User: The target is the hydroalkoxylation enzyme phnH from Penicillium herquei: SRPTPPNLEFLFSANLTKGPAYIYDQSDAQIKALQTLTGGIIAGPNFDGTVIGGTALSTRGADGTIRADAHYLIQTSDGANILVTESAAIPYVAVLFDTSSEKYNWLNNVTAWGTPPNLNEINFLEYWQIE

The starting design is a 72-residue minibinder: MYTKEELLLALSYLAQYGLGFLNSEEELDKYKEDVEAIKNDDKEKIKEVVEYLKNFFGEKALKKIVKQVKKQ

Backbone model:
């Protein structure tokens, strides 16, 4: 028999602010870009804050597949720093966390799934903890 | 054949992840026009949007993307 699928619990939402993006490799096989992140608003039941900055590296292959790998830093409203690492093979998105904050270091043991983009609010993303 | 919801979702993935590395005003304007065409049931423009999405994502990736509609 197959194992039971995990539960999902809402973790946080992100409204990310994008800066310039730079194509650094373009060929018939793929397009590669560096996307800057200059801000954002983070809201959730257990932490909230702002995005200080970050980057995403994106590849669009000849078959239309998109991979994106991003890092961005959250500063919580109470002053902690949390690094988010996002790994995406569209439409599938996962995030991991890295923080030394005693209050928030439980996040270091969390993997979260990113939901499809909101149809009415581009740049608004929701992330759900995999339990 | 794709539903309005499926096409709007595919466009939102393009806007979130595709426009993020091509980040031009022309592409943003096209996104807005395509969204309006779908909402207004403009059949000729919808055909163009479908061909564009198929060319951008490829048929297999596009099908994976539109399956996400059932999760909303």
């Amino acid at each position: 028999s197959r194992p039971t699928p995990p539960n999902l619990e809402f973790l946080f939402s992100a409204n990310l602010t994008k800066g310039p993006a730079y194509i650094y490799d373009q060929s018939d096989a793929q397009i590669k870009a560096l996307q800057t992140l200059t801000g954002g608003i983070i809201a959730g039941p257990n932490f909230d804050g702002t995005v200080i900055g970050g980057t995403a590296l994106s590849t669009r292959g000849a078959d239309g597949t998109i991979r994106a790998d991003a890092h961005y830093l959250i500063q919580t409203s109470d002053g902690a720093n949390i690094l988010v690492t996002e790994s995406a093979a569209i439409p599938y998105v996962a995030v991991l966390f890295d923080t030394s904050s005693e209050k928030y270091n439980w996040l270091n043991n969390v993997t979260a799934w990113g939901t499809p983009p909101n149809l009415n609010e581009i740049n608004f993303l929701e992330y759900w903890q995999i339990e | 054949m794709y539903t309005k919801e499926e096409l709007l979702l595919a466009l939102s993935y393009l806007a979130q992840y595709g426009l993020g590395f091509l980040n031009s005003e022309e592409e943003l304007d096209k996104y807005k026009e395509d969204v309006e065409a779908i909402k207004n049931d403009d059949k000729e423009k919808i055909k163009e949007v479908v061909e564009y999405l198929k060319n951008f994502f490829g048929e297999k990736a596009l099908k994976k993307i539109v399956k996400q509609v059932k999760k909303q």

Where do they meet?

Expert: The site spans target strands and loops. Binder helix 1 lays Y13 against target I90, P91, P116 and P117, with Q16 near target K18. Helix 3 meets target R60 and I66, while helix 4 covers target I90, P91 and P116. All structures and binding changes here are computed, and none is confirmed by measurement.

User: Compare each variant with the best design so far, the parent. What does Y17F do?

Expert: It is predicted to weaken binding. In helix 1, Y17 rests on target I90. Phenylalanine lacks only the hydroxyl, which suggests that group matters, but the variant cannot be placed reliably enough to show why.

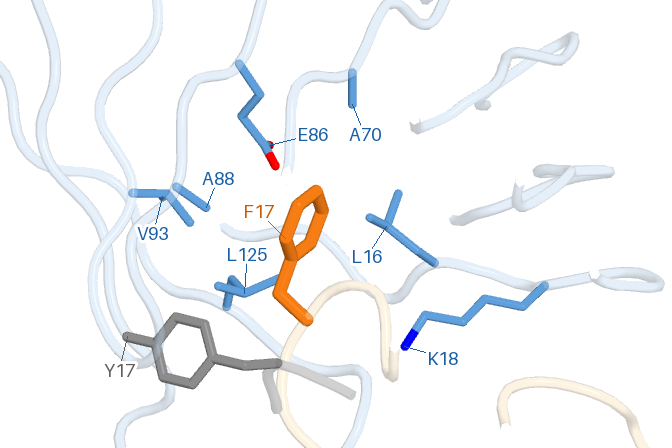
Y17F near target E86 and V93, with the parent overlaid on the new pose, the old side chain gray, the new orange and target residues blue. Each close-up shows one of several predicted models, with close polar atoms joined by dashes; the discussion ignores those that don't recur across predictions.

User: What about S12F, F56D and Q68V together?

Expert: The ranking hardly moves, so the parent stays. Originally S12 grazes target P117 and L119, F56 contacts target R60 and I66, and Q68 meets target P91 and P116. The variant's pose is uncertain, leaving the result unexplained.

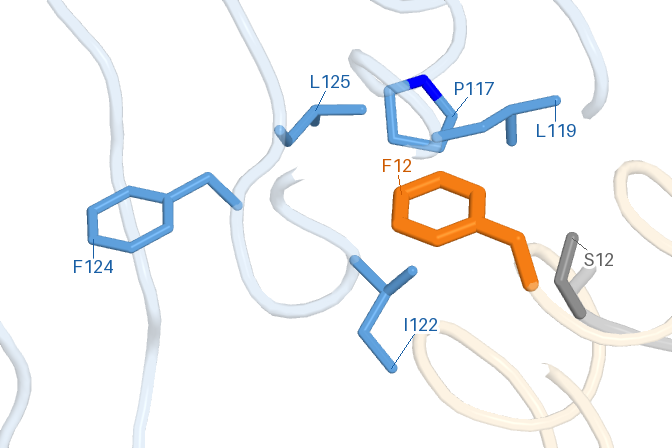
S12F beside target P117, L119 and I122.

User: And L9Y?

Expert: This variant ranks lower. L9, in helix 1, lies against target L119. A larger, more polar tyrosine may suit that hydrophobic contact poorly, though no dependable pose shows this.

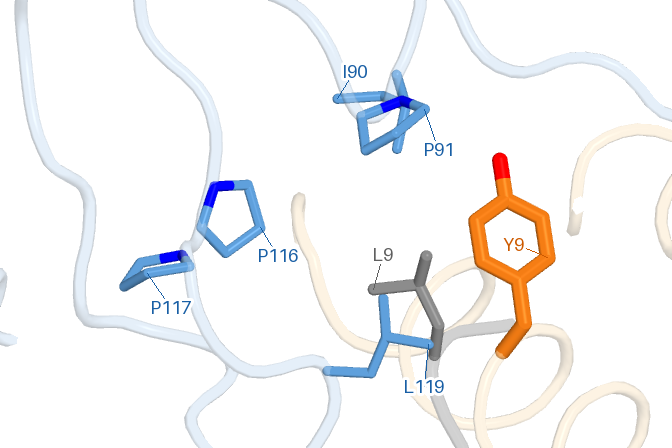
L9Y with target P116, P117 and L119.

User: How does Y13L fare?

Expert: It is expected to hurt. Binder Y13 covers the target's proline-rich patch, and aromatic rings often stack well on prolines. Leucine probably cannot supply that broad face, but its placement is unresolved.

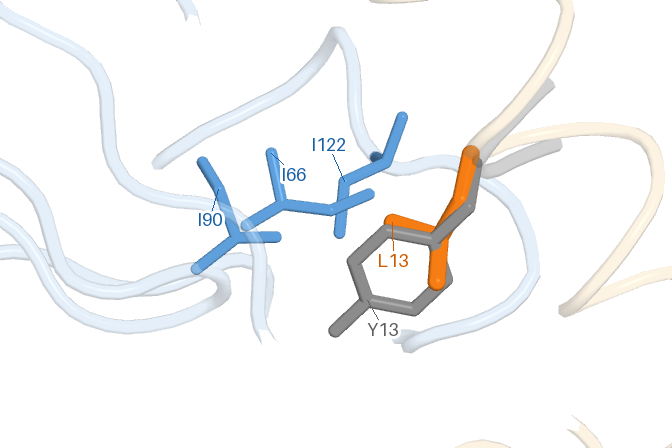
Y13L, with the parent overlaid, near target I66, I90 and I122.

User: What happens with Q16E and K71M?

Expert: The pair is predicted to strengthen binding and becomes the parent. E16 keeps the backbone hydrogen bond to target K18 and adds a salt bridge with it, while giving up glutamine's contacts with target P117 and N123. In helix 4, K71 has no stable partner, whereas M71 settles against target W113 and P116. Charge pairing, hydrophobic contact or both could explain the gain.

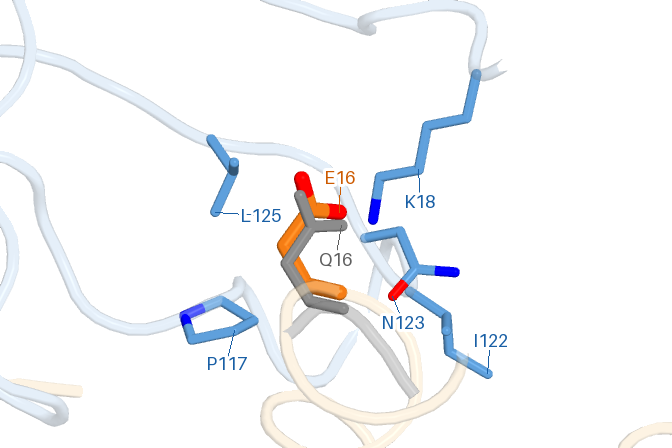
Q16E among target K18, N123 and L125.

User: From there, what about Y13F, E16I and Q68D?

Expert: Predicted binding is about unchanged, and the parent is kept. F13 still covers target I90, P91 and P116 but loses tyrosine's hydrogen bond to the P91 backbone. I16 trades the salt bridge for packing against target P116 and N123. D68 leaves the target prolines and only brushes target Y92. Gains and losses may cancel.

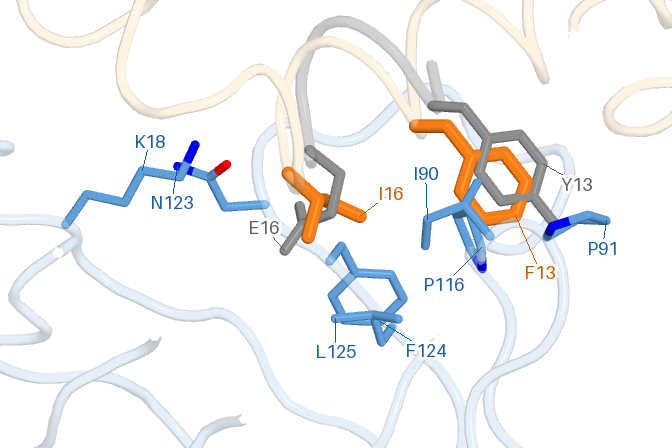
E16I and Y13F with target K18, P91, P116 and L125.

User: And Y13M alone?

Expert: The predicted effect is strongly negative. Methionine has neither the ring that covers the target prolines nor the hydroxyl to bond with the target P91 backbone. No trustworthy pose emerges, but as with leucine, hydrophobicity alone seems insufficient.

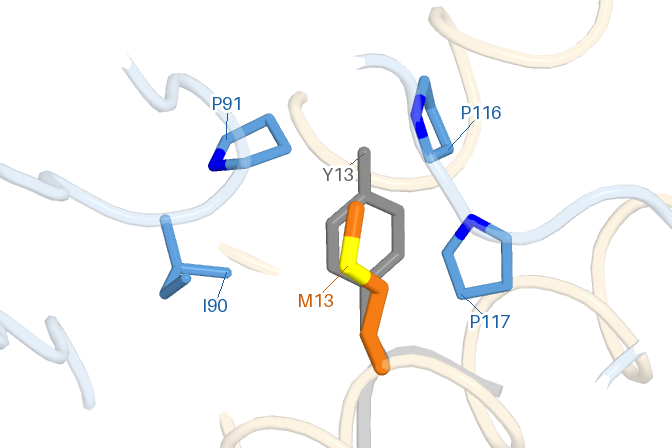
Y13M at target I90, P91, P116 and P117.

User: What if L9F accompanies Y13I?

Expert: That variant ranks far lower. It alters the residues facing target L119 and the proline patch, and its own contacts are uncertain. Losing the ring at binder position 13 fits the earlier pattern, although L9F may contribute.

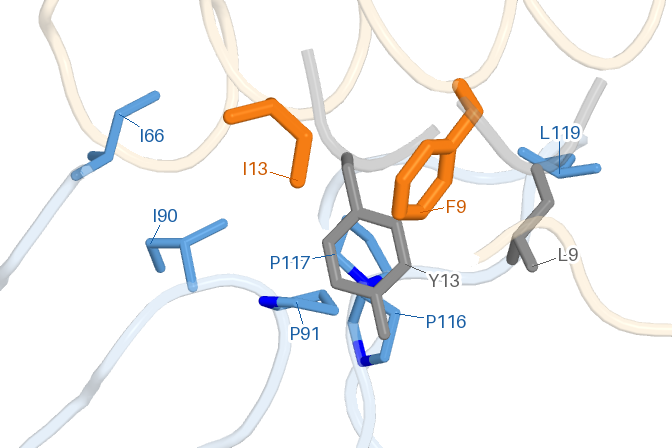
Y13I and L9F near target I90, P91, P116 and L119.

User: What does F21Y do?

Expert: It ranks about level with the parent and is not carried forward. In helix 1, F21 nestles among target I31, A33, S58, T59, R60 and I66, while Y21 makes no lasting contact. The contacts do not explain why this costs so little.

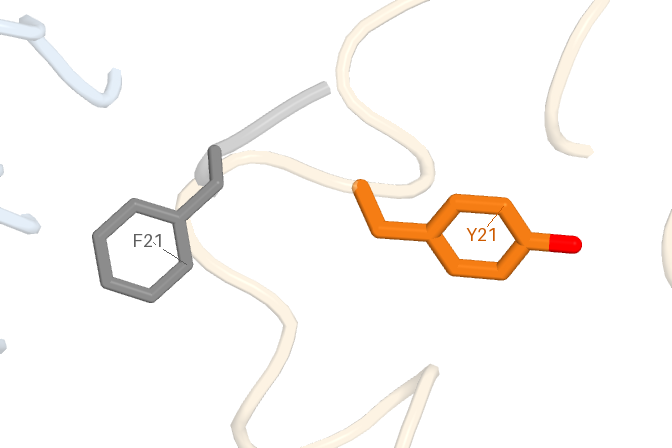
F21Y, with the parent overlaid and no target residue close enough to draw.

User: How about L9V, F21T and Q72T?

Expert: Together they are expected to hurt. V9 still meets target L119, and the binder's last residue shifts from target L119 to P116. Small T21 loses phenylalanine's packing and just skims target K18. That might matter, but F21Y sheds the same contacts without a penalty, so the cause remains open.

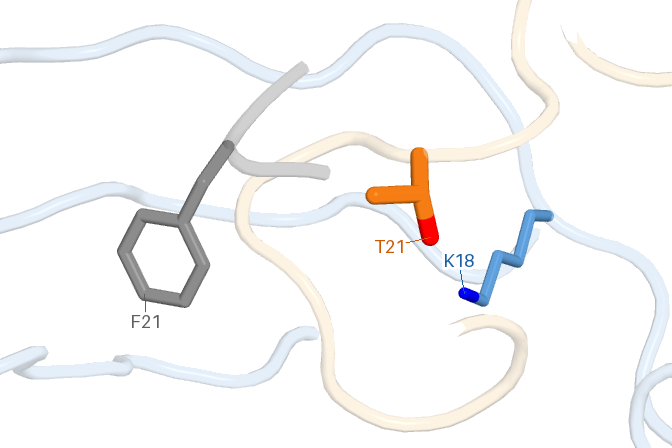
F21T near target K18, with the parent overlaid.

User: And I65Y?

Expert: It is predicted to bind much more weakly. I65, in helix 4, fits against target I90 and P91. Tyrosine may be too bulky there, an inference with no reliable pose to support it.

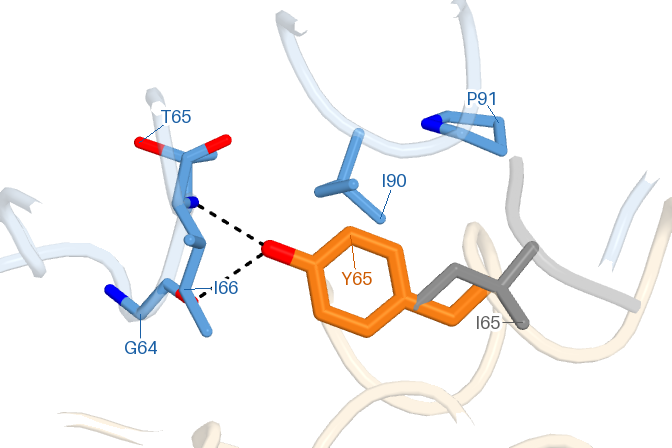
I65Y beside target I66, I90 and P91.

User: What comes of E16H, A61T and K64E?

Expert: This variant ranks higher and is the new parent. H16 gives up the salt bridge but retains the backbone bond to target K18. It packs among target P117, I122, N123 and L125, hydrogen bonding to N123 and the I122 backbone. A polar ring seems suited to doing both jobs. In helix 4, E64 stays on target P91 and adds a hydrogen bond to target Y92, while T61, like alanine, makes only glancing contact. No replacement can be credited alone.

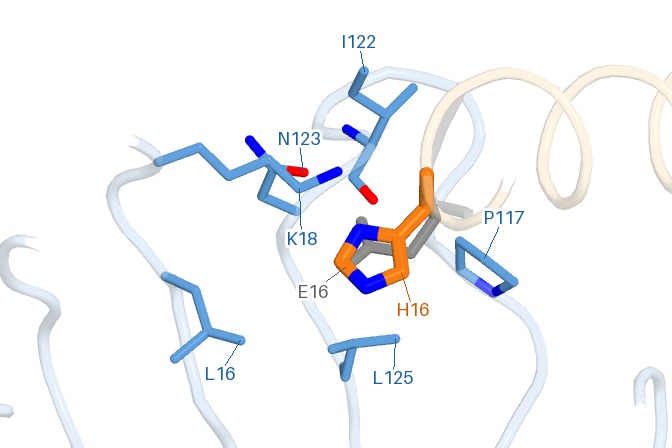
E16H among target K18, P117, I122 and N123.

User: What about H16E with K39L?

Expert: The pair is expected to hurt considerably. E16 bonds to the target N123 backbone but loses histidine's contacts with target P117 and I122, and the earlier salt bridge does not return. In helix 2, K39 scarcely reaches target L119 and N120, and L39 has no steady partner. Losing histidine is the likelier cause, though it is not isolated.

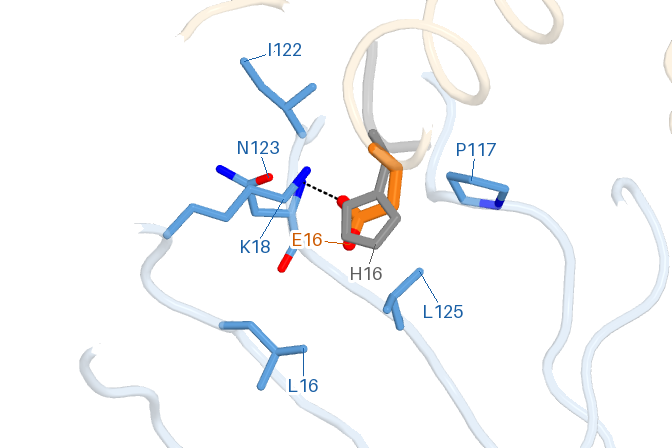
H16E with target K18, I122, N123 and L125.

User: What does G20I do?

Expert: It is predicted to bind more tightly and becomes the parent. G20, in helix 1, hardly reaches target A21 and Q35, whereas isoleucine presses against both and target A33, probably filling unused space. Neighboring binder F21 gains contact with target T59 and I66, although binder N55 loses its backbone bond to target R60.

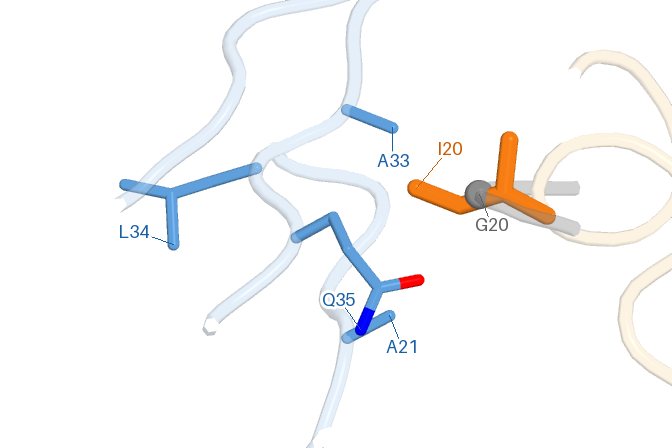
G20I facing target A21, A33 and Q35.

User: And Y17E?

Expert: The predicted effect is large and negative. Y17 lies against target I90 and P117 in this parent. E17 touches target I66 and I90 but brings a negative charge near target E86, suggesting repulsion. Binder S12 also loses its hydrogen bond and packing with target P117.

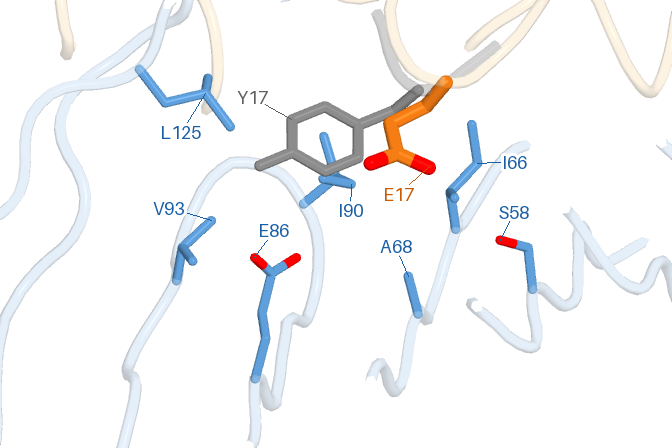
Y17E near target I66, E86 and I90.

User: What about S12M, F57Y and G58H?

Expert: They are predicted to weaken binding sharply. In the parent, S12 bonds to the target P117 backbone, F57 in helix 3 rests on target I66, and loop residue G58 skirts target D63 and G64. All three replacements add bulk, and methionine removes serine's hydroxyl. Crowding or a lost bond is plausible, but the new pose is too uncertain to tell.

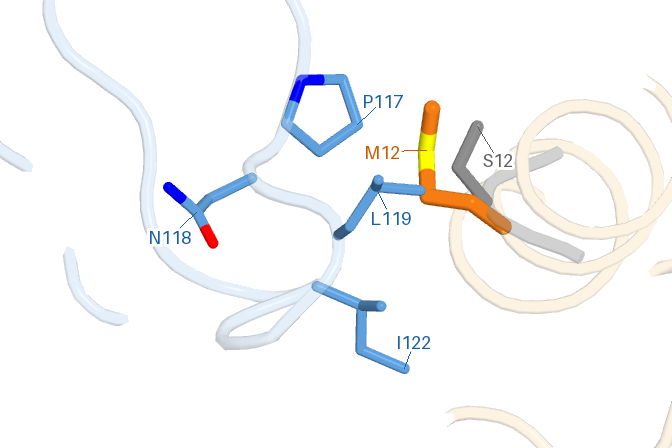
S12M, with the parent overlaid, beside target P117, N118 and L119.

User: Which design ranks best overall?

Expert: The G20I variant, which also carries Q16H, A61T, K64E and K71M relative to the start. It ranks far higher than the starting design, and its interface is predicted with confidence.

Its sequence is: MYTKEELLLALSYLAHYGLIFLNSEEELDKYKEDVEAIKNDDKEKIKEVVEYLKNFFGEKTLKEIVKQVKMQ

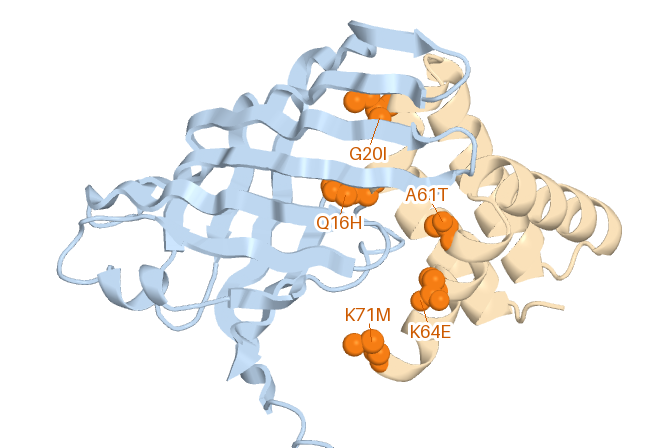
The final complex, with the target pale blue, the binder pale orange and side chains that differ from the start as orange spheres.

User: What does this target want from a binder?

Expert: The predictions favor an interface centered on helix 1. Binder position 13 calls for an aromatic ring over the target prolines, and position 17 favors tyrosine beside target I90. Histidine at 16 combines packing and hydrogen bonds at target I122 and N123, while isoleucine at 20 supplies hydrophobic bulk over target A21 and A33.

Around these, the favored binder keeps aliphatic L9 and I65 and small, polar S12. Its E64 and M71 reach target Y92 and W113, though their individual benefits are not isolated. Binder F21 packs widely, yet tyrosine there appears tolerated.

The predictions argue against nonaromatic residues at binder position 13, tyrosine at 9 or 65, and negative charge at 17, close to target E86.